An arginine on a helix, with glutamates on either side and proline-rich loops nearby, marks this site on the nucleotidyltransferase domain-containing protein of Thiohalorhabdus denitrificans. The binder is an antibody Fv. Every structure and binding effect described here is computed, not measured.

Target sequence: MVRTIASSPGQPIPERVQEVALLAAAAVREELGPGARVVWFGSWPRGQARPRSDLDLGVERDPAISPGELAKARERLEDLPTLYSVDLVDLGEAGPTLREEVEREGMAL

Starting antibody: VH: QVQLVQSGAEVKKPGSSVKVSCKASGGDTSFALESASWVRQAPGQGLEWMGGIIVFLGKPNYAQKFQGRVTITADESTSTAYMELSSLRSEDTAVYYCARRDLDFESMVWGQGTTVTVSS VL: DIQMTQSPSSVSTSVGDRVTITCRASQDIGIEVAWYQQKPGKAPKLLIYDASGLKSGVPSRFSGSGSGTDFTLTISTLQPEDFATYYCQQLMSPPKTFGGGTKVDIK

Predicted starting complex, target first:
Amino acid sequence: MVRTIASSPGQPIPERVQEVALLAAAAVREELGPGARVVWFGSWPRGQARPRSDLDLGVERDPAISPGELAKARERLEDLPTLYSVDLVDLGEAGPTLREEVEREGMAL
Amino acid sequence: QVQLVQSGAEVKKPGSSVKVSCKASGGDTSFALESASWVRQAPGQGLEWMGGIIVFLGKPNYAQKFQGRVTITADESTSTAYMELSSLRSEDTAVYYCARRDLDFESMVWGQGTTVTVSS
Amino acid sequence: DIQMTQSPSSVSTSVGDRVTITCRASQDIGIEVAWYQQKPGKAPKLLIYDASGLKSGVPSRFSGSGSGTDFTLTISTLQPEDFATYYCQQLMSPPKTFGGGTKVDIK
């Protein structure tokens, strides 16, 4: 039995968007190291995205991500060969509401 | 912009294998790190998707019809994708195209095609 | 697998005519459709992306429409260079299947 994110009743995520998410996660890890945990959340994993909706990524790492490191990771995301906007949130700095959303609906990348 | 140049025509015997290359050049080659697809067209027939690869992941996907006979690989250092088809039959006579899309589908670039003829 | 049923398989027509080609997907694919033009001996050429987006450099007489399962390519005023075979392709998920093609020939 093959399980996909589409096992929920929401619309499946198009292959092109999944590729952007995976490319973005790789770029974050190139900047922050392979120990960084990257999670996709927001409208795409929820099945509520419009065709051009932004991608929302959360990242956490031990040791904690410095503001300078986060800024560089965001720069690397802006340089990706895509017109999609990829937002990056430091989950170590996230409030409880966002952390609950990520735990409930997030997709590990 | 980016151009895809494929390897030359091949004449093959049944039961053998063929490996077709597809090199990206010109333009901003950072887009050559996106996905690549292989599509074939038998004489007088339509386009048939064979498989593809997400280049930076090295992760291929194949159409079920070709599972077990096709291998798609990529070499990022040379911006080249490869398709190898084994256990060739006369029905594999076709033009083989590589195609690359950017992540947003506003651009799709096709190689010139590689004619593979399988005959005894 | 997602099947793309393209119709008609051919059309015989004249310069200046309006040409309409349809593709129907076997399941909802949102707007994940591309349309291609192919001339004999040449690689396919992208015309339309995302069901209705016109590729830069493609004449405005070409248009695409649809979402979900039903998609249309329209050539509003056929020109001599438009005699070719046209294909749709679904890009929602692998295998990224093509429609059977529509040959547009001179009457």

Antibody residues are marked HC (heavy chain) or LC (light chain) and numbered sequentially along each chain; unmarked residues are the target's. Initially the arginine, Arg16, pairs with LC Glu32, while Glu15 pairs with LC Lys96 and HC Arg101. Each design is built on and compared with the reference, the best design so far.

## Design 1: LC 31

After LC Ile31→Thr, does predicted binding go down?

Result: No, it stays level, and the starting antibody remains the reference. The CDR-L1 isoleucine rests against Pro51, whereas threonine finds no lasting partner. That small hydrophobic contact appears dispensable.

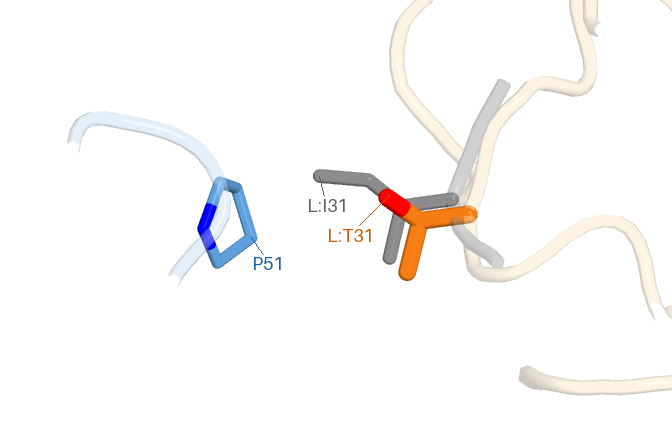
LC Ile31→Thr beside Pro51, with the old side chain gray, the new one orange and target residues blue. The close-ups each come from a single predicted structure, whose polar contacts are dashed; the description keeps to bonds found in a majority of the models.

## Design 2: HC 103

How should HC Leu103→Met rank in predicted binding?

Result: Level with the reference, so it is not kept. This CDR-H3 leucine lies against Val20, Leu23 and Thr82. The longer methionine covers the same patch and also reaches Glu19, without evident benefit.

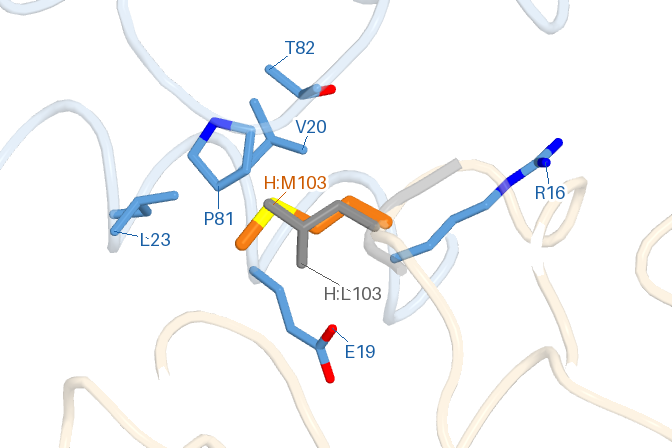
HC Leu103→Met among Glu19, Val20, Leu23 and Thr82.

## Design 3: HC 104

What does HC Asp104→Glu do to modelled binding?

Result: Nothing notable, and the reference stands. The CDR-H3 aspartate sits against Thr82 and Leu83, hydrogen bonding to Thr82 and the Leu83 backbone. Glutamate only grazes Pro81 and Leu83, which suggests those hydrogen bonds bring little net gain.

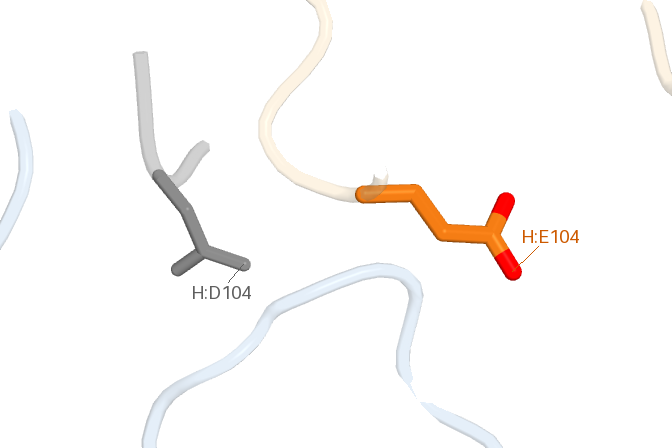
HC Asp104→Glu, with the old binder superimposed on the new pose.

## Design 4: HC 104

Is predicted binding up, down or flat after HC Asp104→Leu?

Result: Up, and this becomes the reference. Leucine gives up aspartate's hydrogen bonds and settles against Pro81, Thr82 and Leu83. It plausibly covers this largely nonpolar loop without the cost of stripping water from a charge.

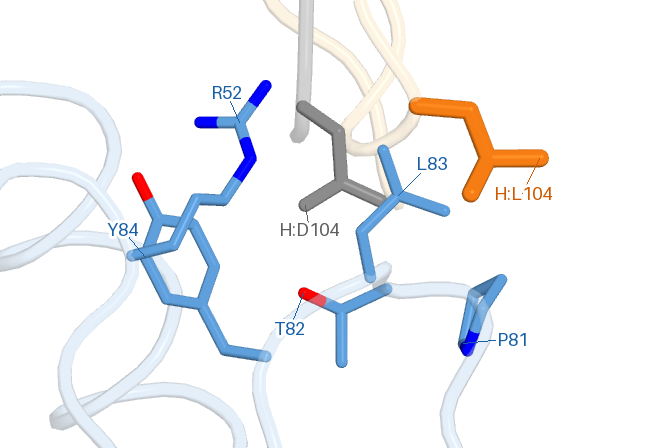
HC Asp104→Leu with Arg52, Pro81, Thr82, Leu83 and Tyr84.

## Design 5: HC 54 and 103

With HC Ile54→Val and HC Leu103→Met together, does computed binding fall?

Result: No, it holds level, and neither change is kept. In CDR-H2, valine retains isoleucine's contact with Glu19 but loses Glu15. HC Leu103 meets Glu19 in this reference, and methionine adds Leu23 and Thr82, while HC Phe105 comes against Arg16. These shifts may cancel, or each may matter little.

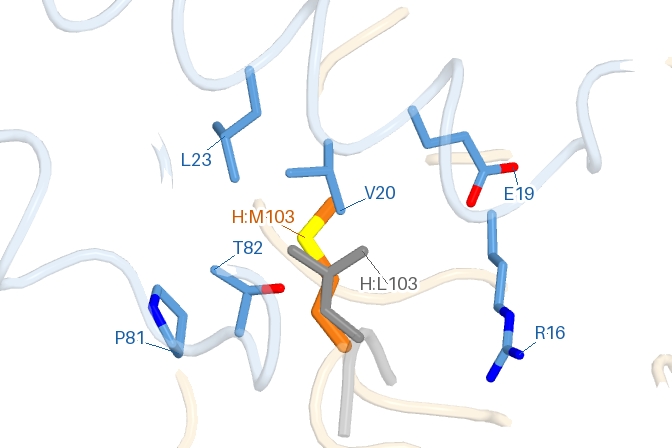
HC Leu103→Met with Arg16, Glu19, Leu23 and Thr82.

## Design 6: LC 30 and 92

Where does LC Gly30→Met with LC Met92→Phe rank in predicted binding?

Result: Above the reference, and both changes carry forward. Glycine in CDR-L1 has no stable contact, but methionine reaches Pro14, Trp44, Arg50 and Pro51. In CDR-L3, phenylalanine preserves the contacts with Pro12, Ile13 and Pro14 and the backbone hydrogen bond with Glu15. Newly covered proline and tryptophan rings are a likely source of the gain, though the two changes are not tested separately.

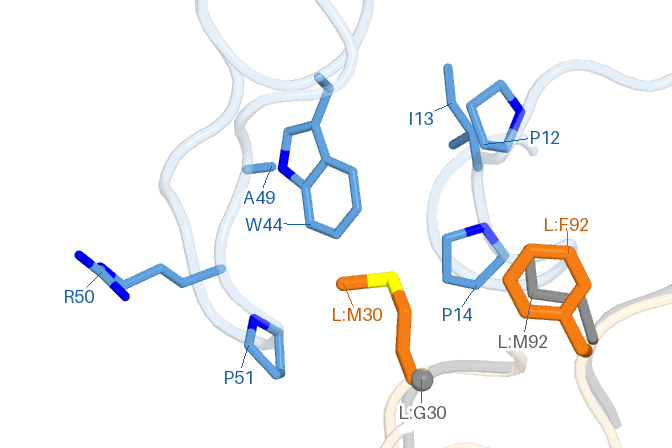
LC Gly30→Met and LC Met92→Phe with Pro12, Ile13, Pro14, Trp44, Arg50 and Pro51.

## Design 7: HC 106

What effect does HC Glu106→Gln have on predicted binding?

Result: Binding holds steady, and glutamate stays. Its salt bridge from CDR-H3 to Arg16 disappears, and neutral glutamine makes no lasting contact. The bridge may be redundant because LC Glu32 and LC Asp50 also pair with Arg16 in the reference.

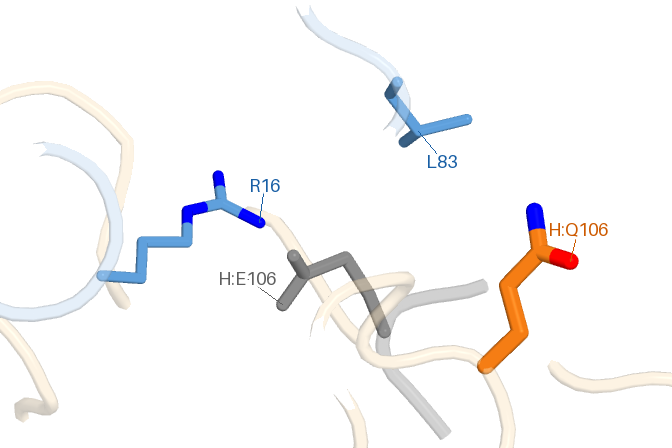
HC Glu106→Gln with Arg16 and Leu83.

## Design 8: LC 30

Up, down or flat: where does modelled binding go after LC Met30→Ile?

Result: Down, so methionine stays. Isoleucine still meets Pro14 and Pro51 but loses Trp44 and Arg50. Both side chains are hydrophobic, so the difference probably lies in reach: an unbranched methionine extends farther than an isoleucine, which branches next to the backbone.

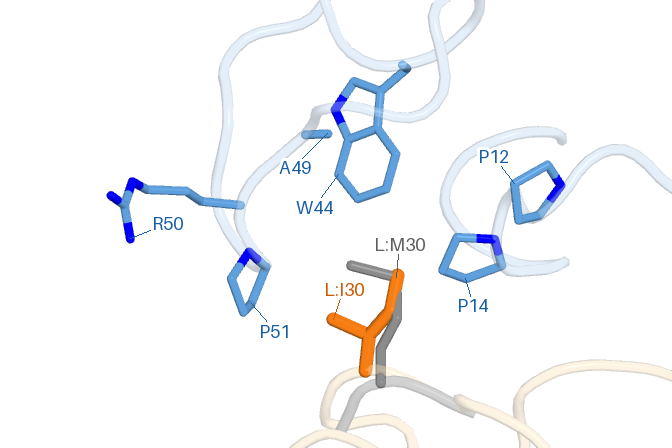
LC Met30→Ile with Pro14, Trp44, Arg50 and Pro51.

## Design 9: HC 104

Does HC Leu104→Ile lower predicted binding?

Result: No, it stays level, and leucine remains. Leucine now contacts Pro81 and Thr82, while isoleucine keeps only Pro81. The loop seems to accept either aliphatic shape.

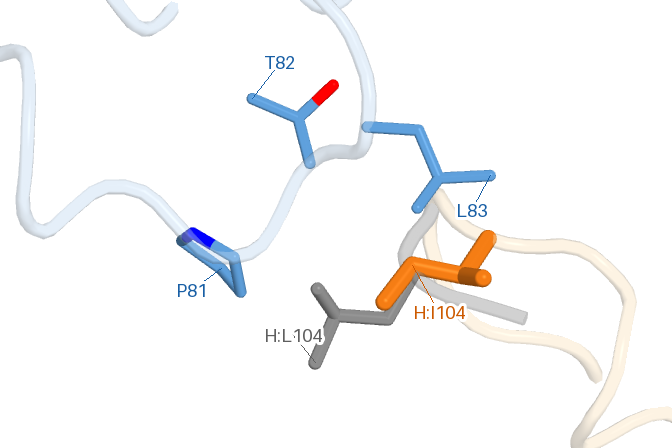
HC Leu104→Ile beside Pro81, Thr82 and Leu83.

## Design 10: LC 52 and 94

How does LC Ser52→Asp with LC Pro94→Tyr rank in computed binding?

Result: Below the reference, and both are dropped. Neither residue at LC 52, in CDR-L2, holds a target contact. At LC 94, in CDR-L3, tyrosine lies against Glu15 as proline does. HC Arg101 gains a salt bridge with Glu19 and LC Lys96 gains packing against Glu15, so the contacts do not explain the loss. Proline's rigidity may help shape the loop, but the added charge could also be responsible.

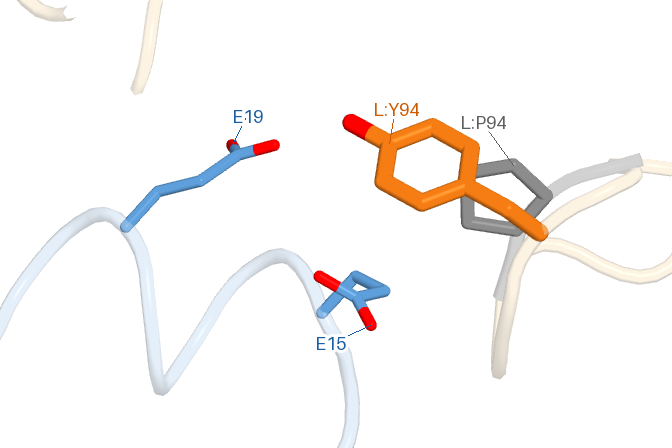
LC Pro94→Tyr with Glu15 and Glu19.

## Design 11: LC 31 and 94

What do LC Ile31→Asp and LC Pro94→Tyr do to predicted binding?

Result: They weaken it, and the reference stands. Aspartate trades the Pro51 contact for a salt bridge with Arg52. Tyrosine again meets Glu15, while LC Lys96 presses against that glutamate but loses its salt bridge to it. Suspicion falls on the tyrosine shared with Design 10, although neither design isolates it.

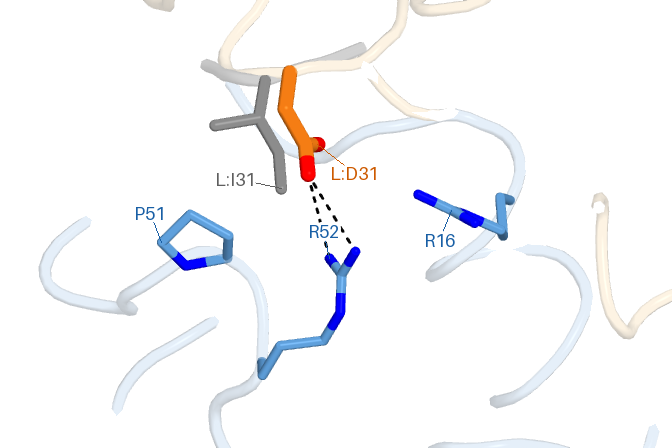
LC Ile31→Asp with Arg16, Pro51 and Arg52.

## Design 12: HC 103

Is computed binding up, down or flat with HC Leu103→Val?

Result: Flat, and leucine is retained. Leucine contacts Val20 in this reference, whereas the shorter valine merely brushes Pro81 and Thr82. Since methionine is also tolerated, a close fit here seems unnecessary.

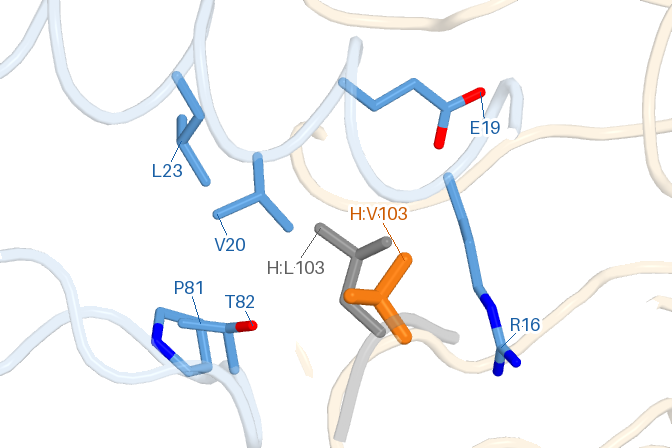
HC Leu103→Val with Val20, Leu23, Pro81 and Thr82.

## Design 13: LC 50 and 92

After LC Asp50→Asn and LC Phe92→Gly, does predicted binding drop?

Result: Yes, sharply, and neither is kept. In CDR-L2, asparagine exchanges the salt bridges with Arg16 and Arg52 for a hydrogen bond to the Pro81 backbone. Glycine loses the packing along Pro12, Ile13 and Pro14 and the backbone bond with Glu15, leaving only glancing contacts.

The antibody shifts: LC Met30 leaves Pro14 and Trp44, HC Phe56 leaves Leu23, and HC Leu57 finds Ile5 and Gln18. Removing a charge and a large nonpolar surface together plausibly unseats the light chain, but this pair cannot apportion the loss.

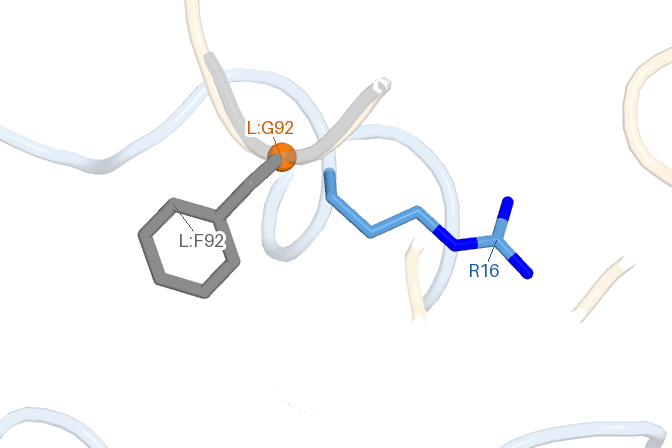
LC Phe92→Gly near Arg16, with the old binder superimposed on the new pose.

## Design 14: LC 92 and 94

Where should LC Phe92→Tyr with LC Pro94→Asp rank in modelled binding?

Result: Far below the reference, which is unchanged. Tyrosine keeps phenylalanine's contacts and adds hydrogen bonds to the backbones of Gln11 and Ile13. Aspartate, however, replaces proline's contact with Glu15 by a negative charge close to that carboxylate. Repulsion, perhaps with a looser loop, is the likelier cause, though tyrosine's own effect is unknown.

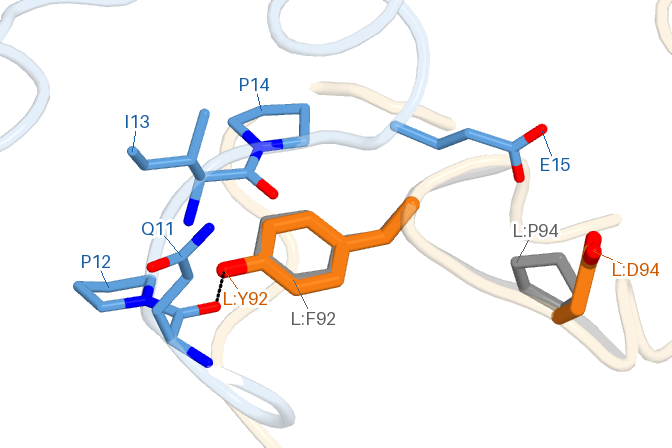
LC Phe92→Tyr and LC Pro94→Asp along Gln11, Pro12, Ile13, Pro14 and Glu15.

## Design 15: HC 56 and LC 50

How do HC Phe56→Trp and LC Asp50→Trp affect predicted binding?

Result: They weaken it greatly, and both are discarded. The CDR-H2 phenylalanine covers Leu22 and Leu23, but tryptophan holds only Leu22. At LC 50, tryptophan lies against Arg16 and Pro81, and the salt bridges with Arg16 and Arg52 are gone. The pose moves, taking LC Met30 off Pro14, Trp44 and Pro51. Lost charge and added bulk may both contribute, and new contacts such as HC Leu103 with Leu23 do not compensate.

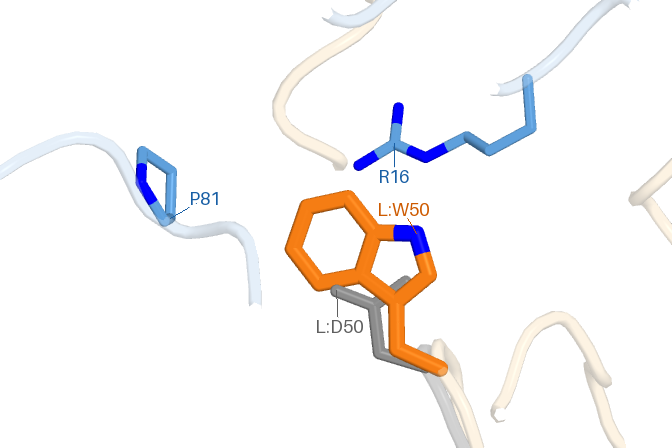
LC Asp50→Trp with Arg16 and Pro81, the old binder overlaid on the new pose.

## Design 16: HC 103 and 104

Up, down or flat: what is expected of binding after HC Leu103→Val and HC Leu104→Tyr?

Result: Flat, so both leucines stay. Their contacts with Val20, Pro81 and Thr82 give way to faint ones, valine with Thr82 and tyrosine with Leu83. Because snug packing appears optional, the gain in Design 4 may owe more to removing an acid than to leucine's shape. That also fits glutamate being no better than aspartate.

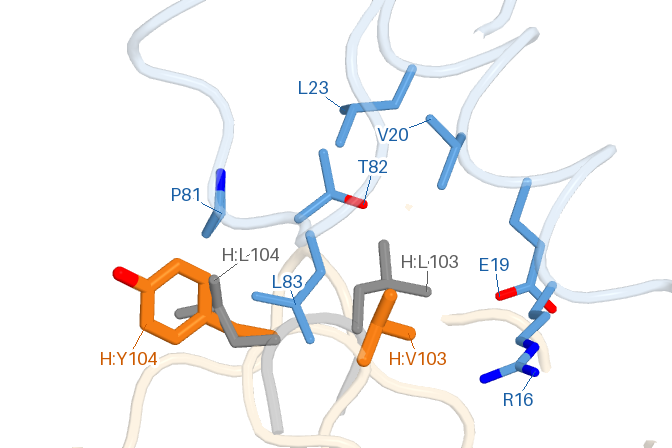
HC Leu103→Val and HC Leu104→Tyr with Val20, Pro81, Thr82 and Leu83.

## Design 17: LC 50

Does LC Asp50→Asn alone reduce predicted binding?

Result: Yes, it goes down, and aspartate stays. Asparagine is about the same size, but it forfeits the salt bridges with Arg16 and Arg52 and only skims Arg16. This points to charge as the useful property. The larger loss in Design 13 suggests that LC Phe92→Gly does further harm there.

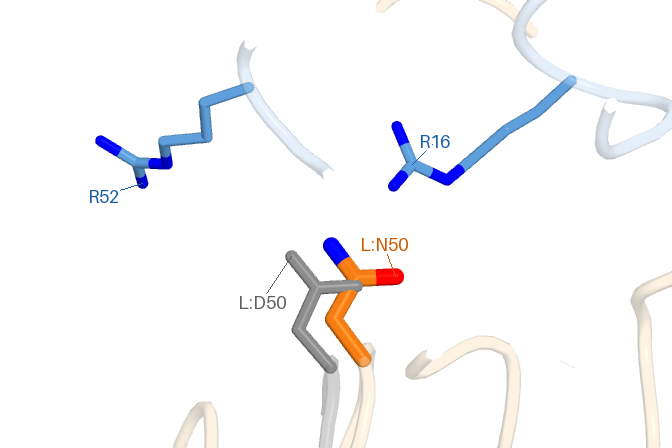
LC Asp50→Asn with Arg16 and Arg52.

## What the target asks of a binder

The best overall is Design 6, carrying HC Asp104→Leu, LC Gly30→Met and LC Met92→Phe. It is predicted to bind far better than the starting antibody, with moderate confidence in the modelled interface.

Final antibody: VH: QVQLVQSGAEVKKPGSSVKVSCKASGGDTSFALESASWVRQAPGQGLEWMGGIIVFLGKPNYAQKFQGRVTITADESTSTAYMELSSLRSEDTAVYYCARRDLLFESMVWGQGTTVTVSS VL: DIQMTQSPSSVSTSVGDRVTITCRASQDIMIEVAWYQQKPGKAPKLLIYDASGLKSGVPSRFSGSGSGTDFTLTISTLQPEDFATYYCQQLFSPPKTFGGGTKVDIK

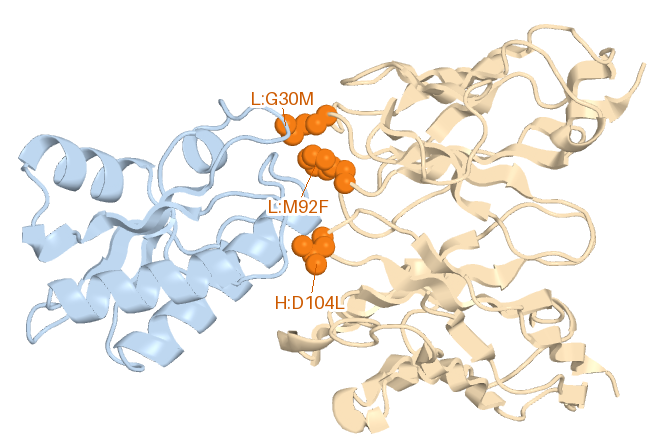
The final complex, with the target pale blue, the binder pale orange and side chains that differ from the start as orange spheres.

The predictions favor a light chain that combines nonpolar coverage with matched charges. That means a long hydrophobic side chain at LC 30 reaching Trp44, a bulky one such as phenylalanine at LC 92 along Pro12 to Pro14, and an acid at LC 50 pairing with Arg16 and Arg52. They also lean toward proline at LC 94, although it is only ever replaced alongside another change. LC Glu32 and LC Lys96 bridge to Arg16 and Glu15 respectively, but their importance is untested.

On the heavy chain, the predictions favor an uncharged, largely hydrophobic residue at HC 104, while allowing several nonpolar shapes at HC 103 and glutamine at HC 106. HC Phe56 suits the nonpolar pair Leu22 and Leu23, though its contribution is not isolated.

The models argue against shortening LC 30, stripping LC 92 of its side chain, neutralizing LC 50 or placing an acid beside Glu15. An extra hydrogen bond or salt bridge is no assurance of better predicted binding when these features are disturbed.